The target was the sulfurtransferase complex subunit TusB from Methanothermobacter.

Target sequence: MGSVGFLVTKSPSELSFKTFLDLLDIWCEEYLKVYLISNGIYAAMEGNRYSHTIREISRTGNVFARKEDLMARGITREMLIDGVEVLEGLDRVVVDIMENLDMVFTF

Starting nanobody, numbered sequentially along its chain: EVQLVESGGGLVQPGRSLTLSCAASGFTVSSAAMGWYRQAPGKQRELVAAIIGELTYPADSVKGRFTISRDNAKNSIYLQMNSLRPEDTALYYCAADLYGLRGGSYWGQGTQVTVSS

Folding the sequences together gives this model.
């Protein structure tokens, strides 16, 4: 069993987001980590087009949204999909990508 | 064959600037997670800066002073080091993590940076 990371910087309205979802489906049986940063944090919001998919993944505690990006956009925890963890800073994201994860995709 | 070749290290005075370069071959730098690590004598190796897709990340210890960048045409990454301090003295390594078919971490041999009066 390997670990696969997804670094998502694009919002659900962008073309590359569909590619992220397609790869997510291919790798769904692995240990998944999804880091939503920059405009990617919009995928963490309740009610987006793909919130059902994100909610299913987040039930295992593997979906993260960066606090600083949420704050910059005025997004509160109450607006987030249940199960999304809020991360402070980029340290954990970068260390995981550079040192801990077996495979990483970026969008 | 994957290779990473660092250059640009040297002896500089505190407060000065230095640019490190890492030329990659055997893979495309835009497709890898890449970064700079450093190791001072008697210390553990530490991540200094990373570039992953469009994300750039300086470690807290160098934030505001060091900037990582990528030049896809030259298949290289760079570390711009400004306002250098004696504590920045270390052997600096370029690192690449190739995901997908090749997998694994690759390291250069390092370039020495010494900041001293």
């Amino acid at each position: 069993m390997g670990s696969v990371g997804f670094l998502v910087t694009k919002s659900p309205s962008e073309l590359s987001f569909k590619t992220f979802l397609d790869l997510l489906d291919i790798w769904c049986e692995e240990y998944l980590k999804v880091y939503l940063i920059s405009n990617g944090i919009y995928a963490a919001m309740e009610g987006n087009r793909y919130s059902h998919t994100i909610r299913e993944i987040s039930r295992t505690g593997n979906v993260f949204a960066r606090k600083e990006d949420l704050m910059a956009r005025g997004i509160t925890r109450e607006m987030l999909i249940d199960g999304v963890e809020v991360l402070e800073g980029l340290d954990r994201v970068v260390v995981d990508i550079m040192e801990n994860l077996d495979m990483v995709f970026t969008f | 064959e994957v290779q990473l070749v660092e250059s640009g290290g040297g002896l500089v005075q505190p407060g000065r600037s230095l640019t490190l370069s890492c030329a990659a071959s055997g893979f495309t730098v835009s497709s890898a997670a890449m970064g700079w690590y450093r190791q001072a004598p008697g210390k553990q190796r530490e991540l200094v800066a990373a570039i992953i897709g469009e994300l750039t990340y300086p470690a807290d210890s160098v934030k505001g002073r060091f900037t990582i960048s990528r030049d896809n045409a030259k298949n290289s990454i760079y570390l711009q080091m400004n306002s250098l301090r004696p504590e920045d003295t270390a052997l600096y390594y370029c690192a690449a993590d190739l995901y997908g078919l090749r997998g694994g971490s690759y390291w250069g041999q390092g370039t020495q940076v010494t900041v001293s009066s």

All structures and binding outcomes described here were computed from modelled interfaces, not measured.

The first step changed tyrosine 99 to leucine in the binder's CDR3, and the variant was predicted to bind more tightly than the starting design. Tyr99 had hydrogen-bonded to the backbone of target Ile97 and lain against Asp102, Met103 and Val104. Leucine kept only the Val104 contact, and binder Ala50 left target Met98. However, binder Gly100 gained a backbone-to-backbone hydrogen bond with Val104, and binder Leu101 reached target Trp27. The smaller side chain may have let the loop settle against the target's strand. This variant became the current lead.

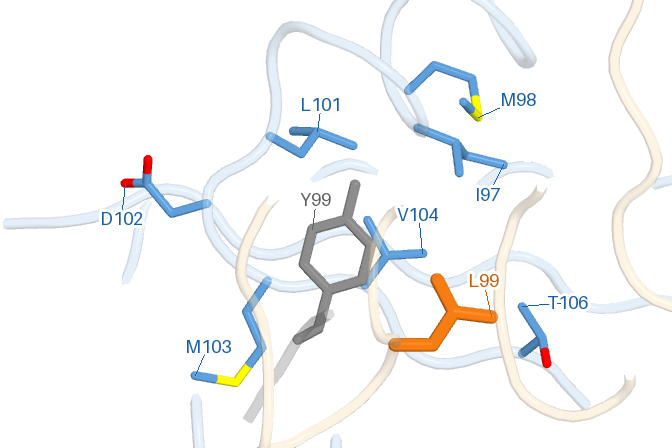
Tyrosine 99 (gray) to leucine (orange), with target residues in blue, including Ile97, Asp102, Met103 and Val104. In every panel, a dashed line is a polar contact in that particular model; only those that persist from model to model count as bonds in the text.

With leucine 55 changed to methionine in CDR2, the better predicted binder of the two was the current lead. Both side chains rested on target Ile37 and Leu90, so the contacts did not explain the difference. Methionine's greater flexibility may have made it costlier to hold in place. Leu55 was retained.

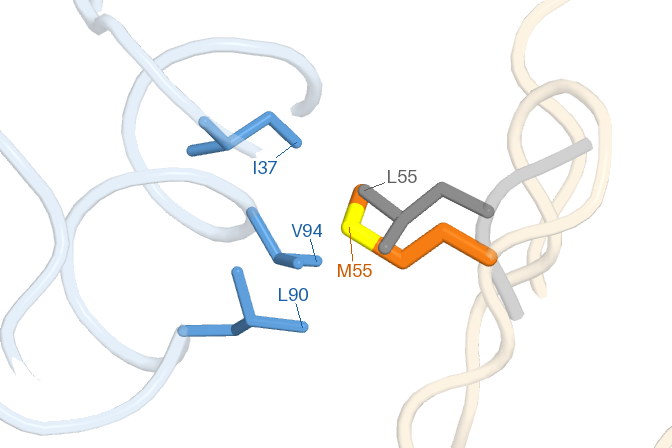
Leucine 55 to methionine, with target Ile37, Leu90 and Val94.

After the change of methionine 34 to glutamine in CDR1, predicted engagement with the target remained about steady. Either residue only grazed target Met98, leaving little for the change in polarity to affect directly. Binder Ala50, Ile52 and Leu99 gained contacts with target Met98, Val94 and Thr106, respectively, but these brought no clear benefit, and the change was not kept.

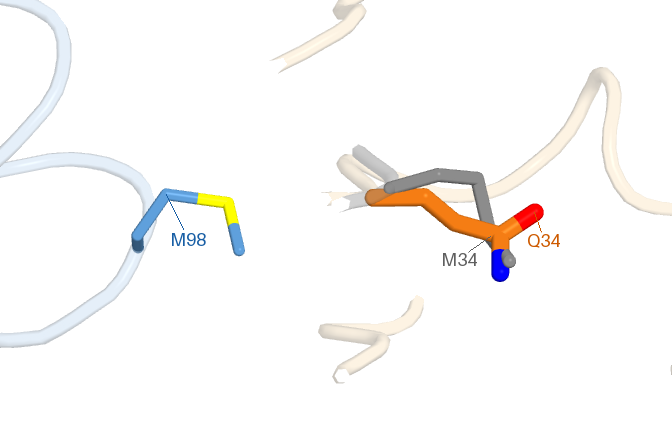
Methionine 34 to glutamine, with target Met98.

Changing leucine 99 to isoleucine gave an interface computed to bind far worse than that of the current lead. The side chain moved from target Val104 to Phe105, and binder Leu101 lost target Trp27, although binder Ala50 and Ile52 gained packing. Isoleucine matches leucine in size but branches closer to the backbone, which may have disturbed the fit of the loop along the strand. Leu99 stayed.

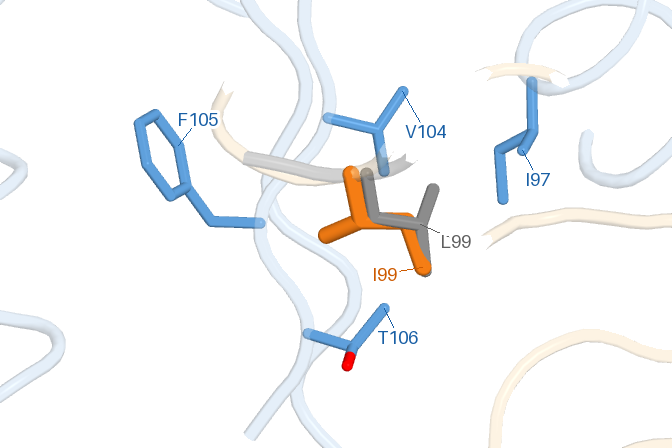
Leucine 99 to isoleucine, with target Ile97, Val104, Phe105 and Thr106.

The next step, glycine 100 to serine in CDR3, gave a binder predicted to be looser than the current lead. Glycine's backbone hydrogen bond with target Val104 gave way to faint contact with target Asp102 and Met103, and binder Leu99 bonded to the Val104 backbone instead. Even a small side chain thus appeared to shift the pairing of loop and strand. Gly100 was kept.

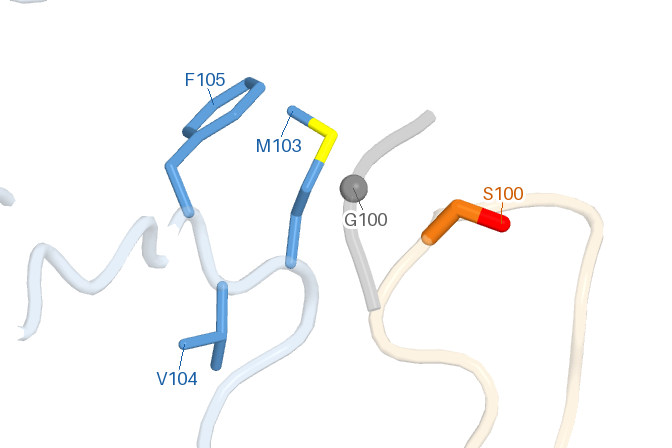
Glycine 100 to serine, with target Met103, Val104 and Phe105.

Between the current lead and a variant changing tyrosine 57 to histidine in CDR2, the lead was by far the better predicted binder. Tyr57 lay across target Leu90, Asp91 and Val94 and hydrogen-bonded to Asp91. The variant could not be placed reliably, so its contacts were unknown. The smaller, more polar ring may have been unable to cover this patch and also reach the carboxylate. The change was dropped.

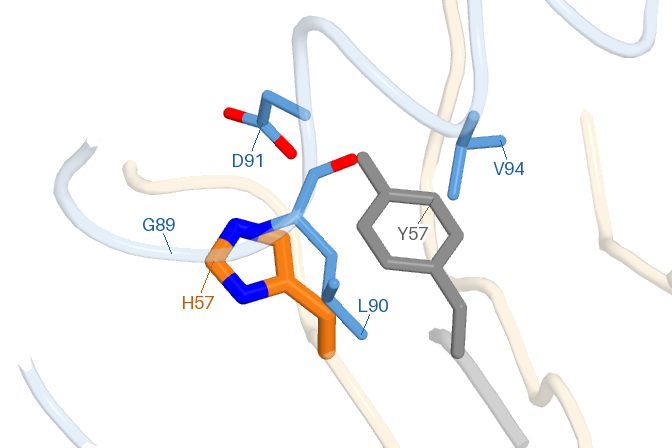
Tyrosine 57 to histidine, with target Gly89, Leu90, Asp91 and Val94.

When alanine 33 was changed to leucine in CDR1, modelled engagement faded sharply. Alanine had only brushed target Ile97 and Met98, whereas leucine pressed against both and against Val94. Binder Tyr37 also gained Met98, but binder Ile52 lost Ile97 and Tyr57 lost its hydrogen bond to target Asp91. The added bulk probably displaced neighbouring contacts worth more than those it made. Ala33 remained.

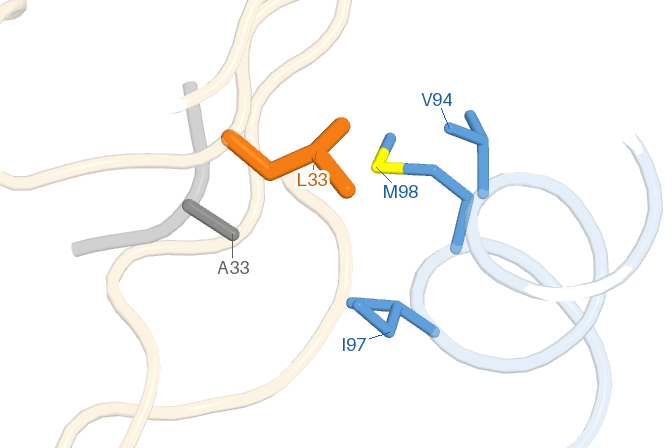
Alanine 33 to leucine, with target Val94, Ile97 and Met98.

With leucine 101 changed to glutamine in CDR3, the interface was predicted to bind better. Leucine had contacted target Trp27, Met103 and Phe105, while glutamine merely skimmed Asp102 and Met103. Elsewhere, binder Ala50 regained target Met98, and binder Ile52 gained target Leu7 and Val94. Releasing a hydrophobic contact in CDR3 may have allowed CDR2 to sit more closely. The variant, carrying Leu99 and Gln101, became the current lead.

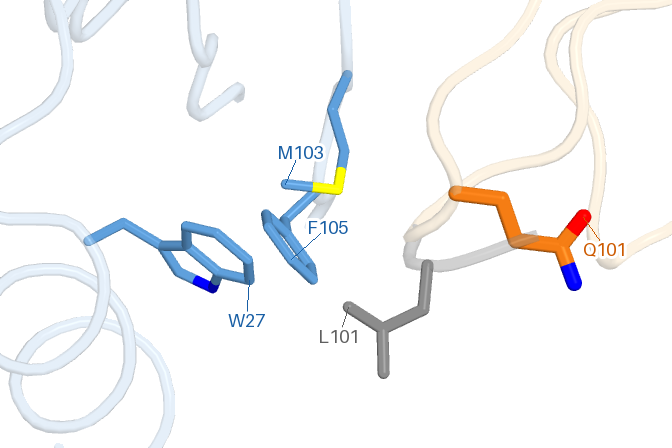
Leucine 101 to glutamine, with target Trp27, Met103 and Phe105.

Changing glycine 100 to lysine produced a binder expected to be far looser than the current lead. The backbone hydrogen bond with target Val104 survived, and lysine added packing against Phe105. However, binder Ala50 lost target Met98, and binder Ile52 lost target Leu7 and Val94. Together with the serine result, this suggested that a side chain here was hard to accommodate without disturbing the binder's seating. The lead was unchanged.

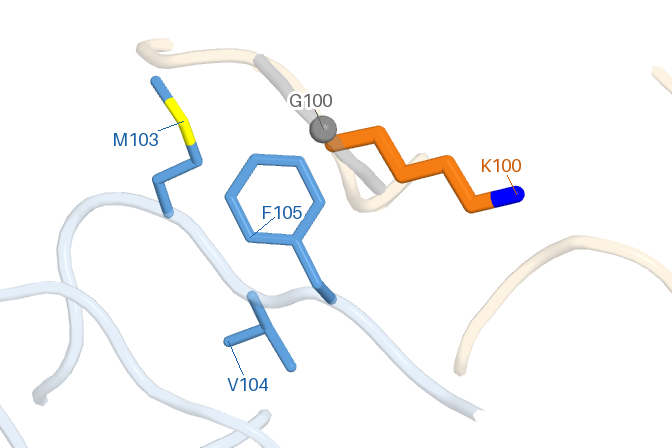
Glycine 100 to lysine, with target Met103, Val104 and Phe105.

The next step changed tyrosine 57 to arginine, and of the two designs the current lead was predicted to bind much better. No dependable pose emerged for the variant. Arginine could in principle pair with target Asp91, but its flexible, charged side chain was presumably a poor substitute for a ring lying on target Leu90 and Val94. Tyr57 was retained.

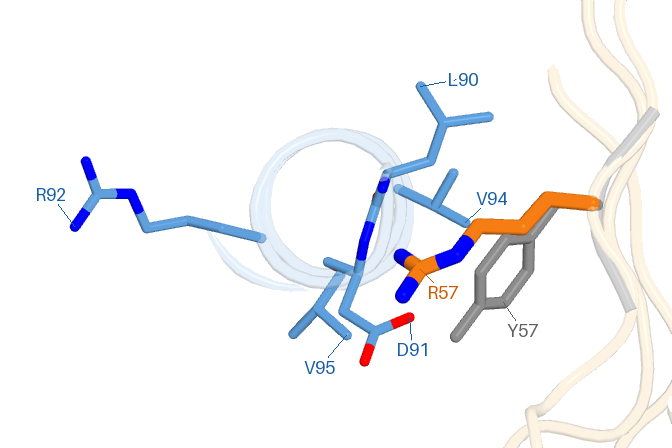
Tyrosine 57 to arginine, with the variant laid onto the earlier design's pose beside target Leu90, Asp91, Arg92, Val94 and Val95.

On changing glycine 35 to arginine in CDR1, predicted engagement fell steeply. Glycine had scarcely reached target Met98, and arginine packed against it. At the same time, binder Tyr37 lost its hydrogen bond to target Glu99, and binder Ala50 and Ile52 lost Met98 and Val94, respectively. As at position 33, a large residue seemed to crowd the target helix. The change was discarded.

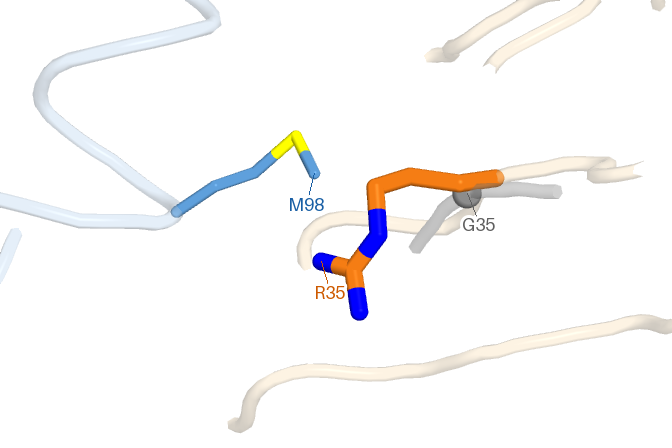
Glycine 35 to arginine, with target Met98.

For the change of tyrosine 57 to tryptophan, the interface was computed to bind about as well as that of the current lead. Tryptophan reproduced both the packing on target Leu90, Asp91 and Val94 and the hydrogen bond to Asp91, consistent with its indole NH standing in for the tyrosine hydroxyl. Binder Leu47 gained target Met98, while binder Ile52 lost target Leu7. The lead kept its tyrosine.

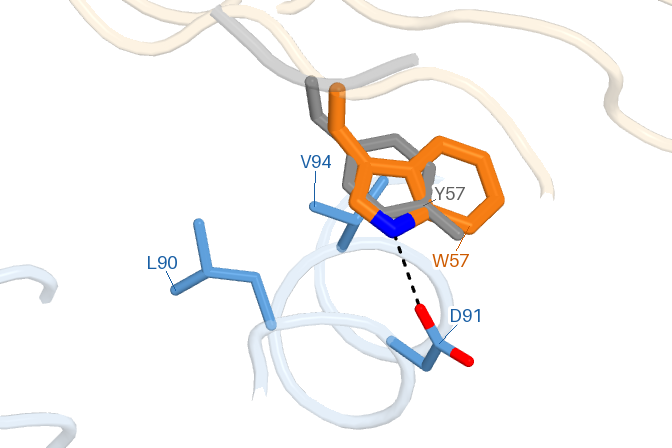
Tyrosine 57 to tryptophan, with target Leu90, Asp91 and Val94.

A change of aspartate 97 to tryptophan in CDR3 was predicted to loosen binding relative to the current lead. Aspartate had made only marginal contact with target Ile97 and Met98. Tryptophan lay against Met98, which binder Ile52 also reached. These added contacts did not account for the decline, although the rigid ring may have fitted the space awkwardly. The change was not carried forward.

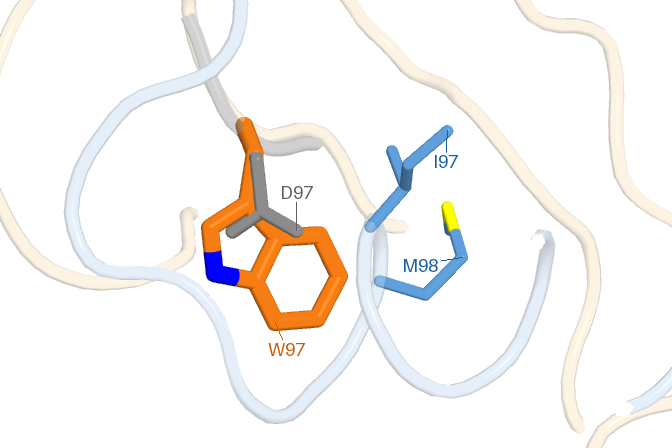
Aspartate 97 to tryptophan, with target Ile97 and Met98.

When arginine 102 was changed to tyrosine in CDR3, the better modelled binder of the pair was the current lead. Arginine had formed salt bridges with target Glu30 and Asp102 and leaned on Met103. Tyrosine found no consistent partner, and binder Ile52 lost target Leu7. The two acidic target residues probably called for a positive charge, which a neutral ring could not supply. Arg102 stayed.

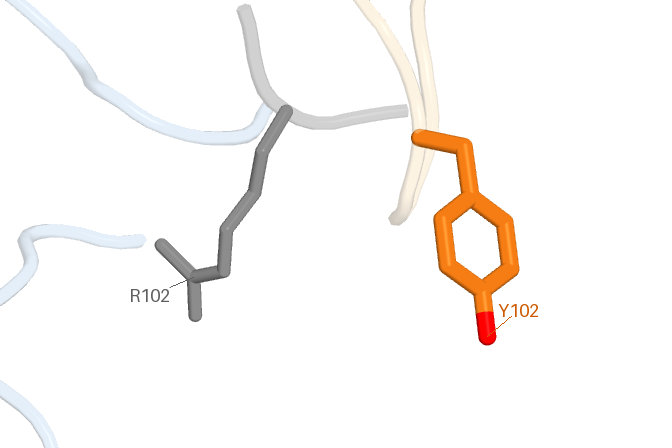
Arginine 102 to tyrosine, with the old binder laid onto the new pose and no target residue near enough to be drawn.

With tyrosine 57 changed to methionine, expected engagement weakened greatly. Methionine still touched target Leu90 and Val94 but neither packed against Asp91 nor hydrogen-bonded to it. The surrounding interface rearranged: binder Tyr37, Leu47 and Ser105 gained contacts at target Val94 or Met98, while binder Ala50 and Ile52 lost theirs. Hydrophobic packing alone appeared insufficient at this position, and the variant was set aside.

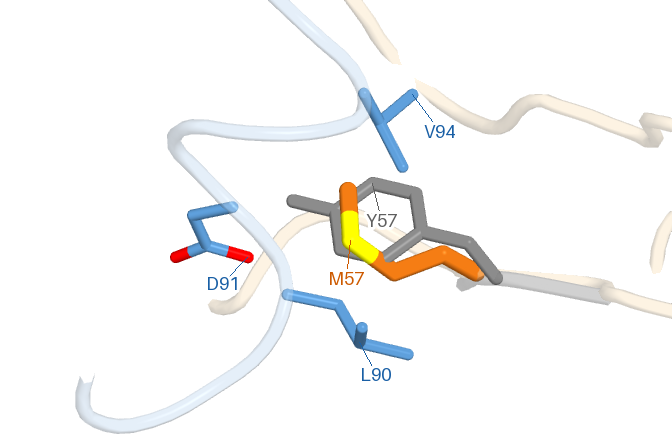
Tyrosine 57 to methionine, with target Leu90, Asp91 and Val94.

Changing alanine 33 to glutamate gave an interface predicted to bind far worse than the current lead's. Alanine had sat lightly beside target Ile97 and Met98, and the variant's placement was too uncertain to assign new contacts. A larger, charged side chain would plausibly be hard to bury against these nonpolar residues, and the leucine result suggested that size was already a limitation. Ala33 was kept.

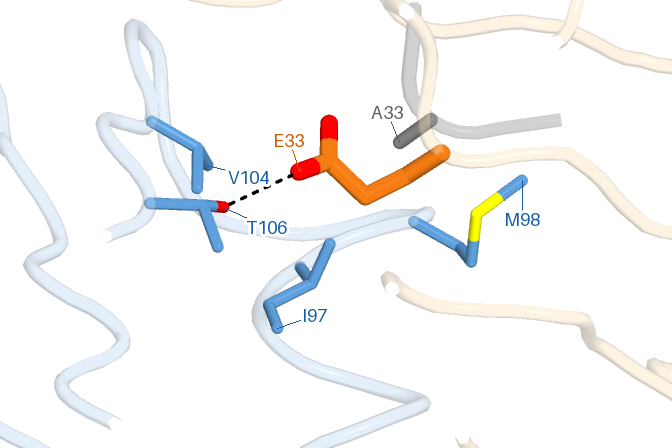
Alanine 33 to glutamate, with target Ile97, Met98, Val104 and Thr106.

Another step changed tyrosine 57 to phenylalanine, giving a binder predicted to be much looser than the current lead. The ring remained on target Leu90 and Val94, but its contact with Asp91, including the hydrogen bond, was gone. Binder Ala50, Ile52 and Leu55 also lost packing, while Leu47 and Ser105 gained contacts. Because only the hydroxyl had been removed, this step pointed most directly to the Asp91 hydrogen bond as an anchor. Tyr57 remained in the lead.

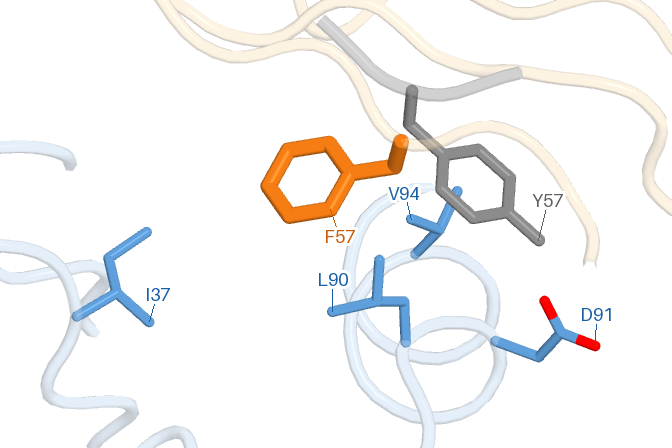
Tyrosine 57 to phenylalanine, with target Ile37, Leu90, Asp91 and Val94.

Of the current lead and a variant changing leucine 99 to phenylalanine, neither was clearly the better predicted binder. Both residues rested on target Val104 and Thr106. Binder Gly103 gained a backbone hydrogen bond with target Asp102, while binder Arg102 lost its packing on target Met103. Since a ring was tolerated in this background, tyrosine's earlier disadvantage may have come from its hydroxyl and extra reach. Leu99 was retained.

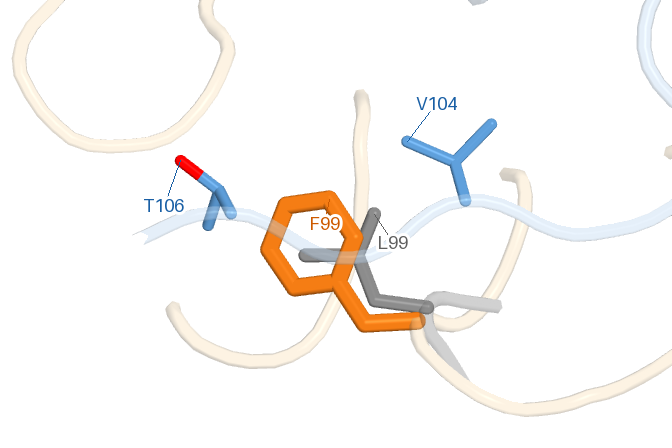
Leucine 99 to phenylalanine, with target Val104 and Thr106.

After the change of aspartate 97 to lysine, predicted engagement with the target intensified. Where aspartate had hardly met target Ile97 and Met98, lysine lay along Met98 and hydrogen-bonded to the backbone of target Leu101 and Asp102. Binder Gly103 also gained a backbone bond with Asp102, although binder Ala50 lost Met98 and Ile52 lost target Leu7. Unlike aspartate or tryptophan, lysine offered a slender chain with a positive tip, which probably suited the backbone carbonyls just beyond the target helix. The change was adopted.

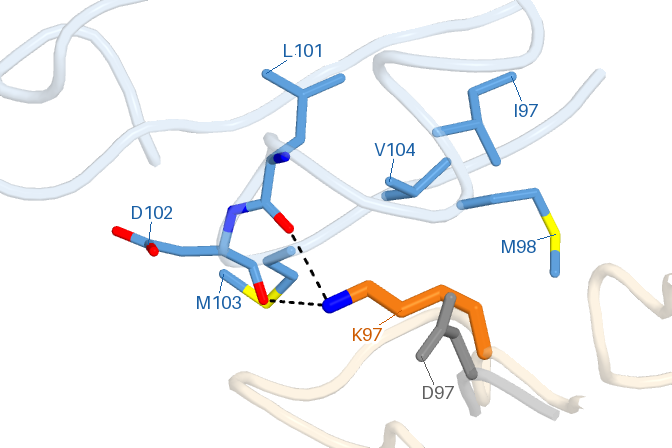
Aspartate 97 to lysine, with target Ile97, Met98, Leu101, Asp102, Met103 and Val104.

The best design overall combined tyrosine 99 to leucine, leucine 101 to glutamine and aspartate 97 to lysine. It was predicted to bind far better than the starting nanobody, and its interface was modelled with confidence.

Final sequence: EVQLVESGGGLVQPGRSLTLSCAASGFTVSSAAMGWYRQAPGKQRELVAAIIGELTYPADSVKGRFTISRDNAKNSIYLQMNSLRPEDTALYYCAAKLLGQRGGSYWGQGTQVTVSS

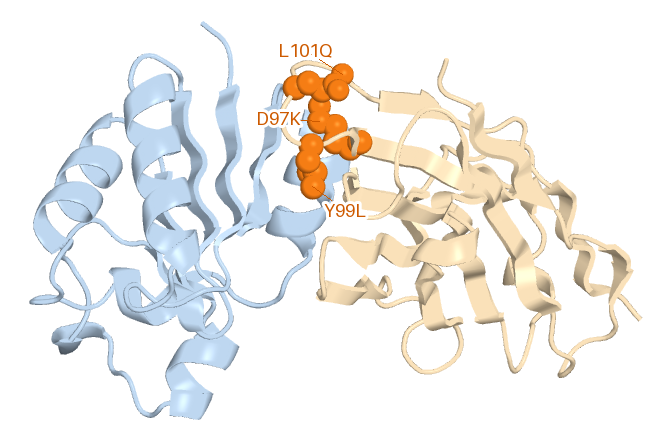
The whole final complex, with the target in pale blue, the binder in pale orange and the side chains that differ from the start as orange spheres.

Taken together, the predictions favored a binder that held both the target helix bearing Asp91 to Glu99 and the strand bearing Met103 to Thr106. On the helix side, binder position 57 needed a large aromatic residue able to donate a hydrogen bond to target Asp91, and only tyrosine and tryptophan served among those tried. Binder Leu47, Ile52 and Leu55 supplied hydrophobic packing nearby, with leucine preferred to methionine at 55, and framework Tyr37 hydrogen-bonded to target Glu99.

In CDR3, the predictions favored lysine at 97 to reach the target backbone, leucine or phenylalanine at 99 against target Val104 and Thr106, and glycine at 100 for backbone pairing with Val104. They preferred glutamine to leucine at 101, and arginine to tyrosine at 102, facing target Glu30 and Asp102.

The predictions disfavored enlarging binder Ala33 or Gly35, adding a side chain at 100, placing isoleucine at 99 or tryptophan at 97, and giving up the hydrogen bond at 57 or the salt bridges at 102. Extra local packing was a poor guide to predicted binding, particularly when it displaced contacts elsewhere in the interface.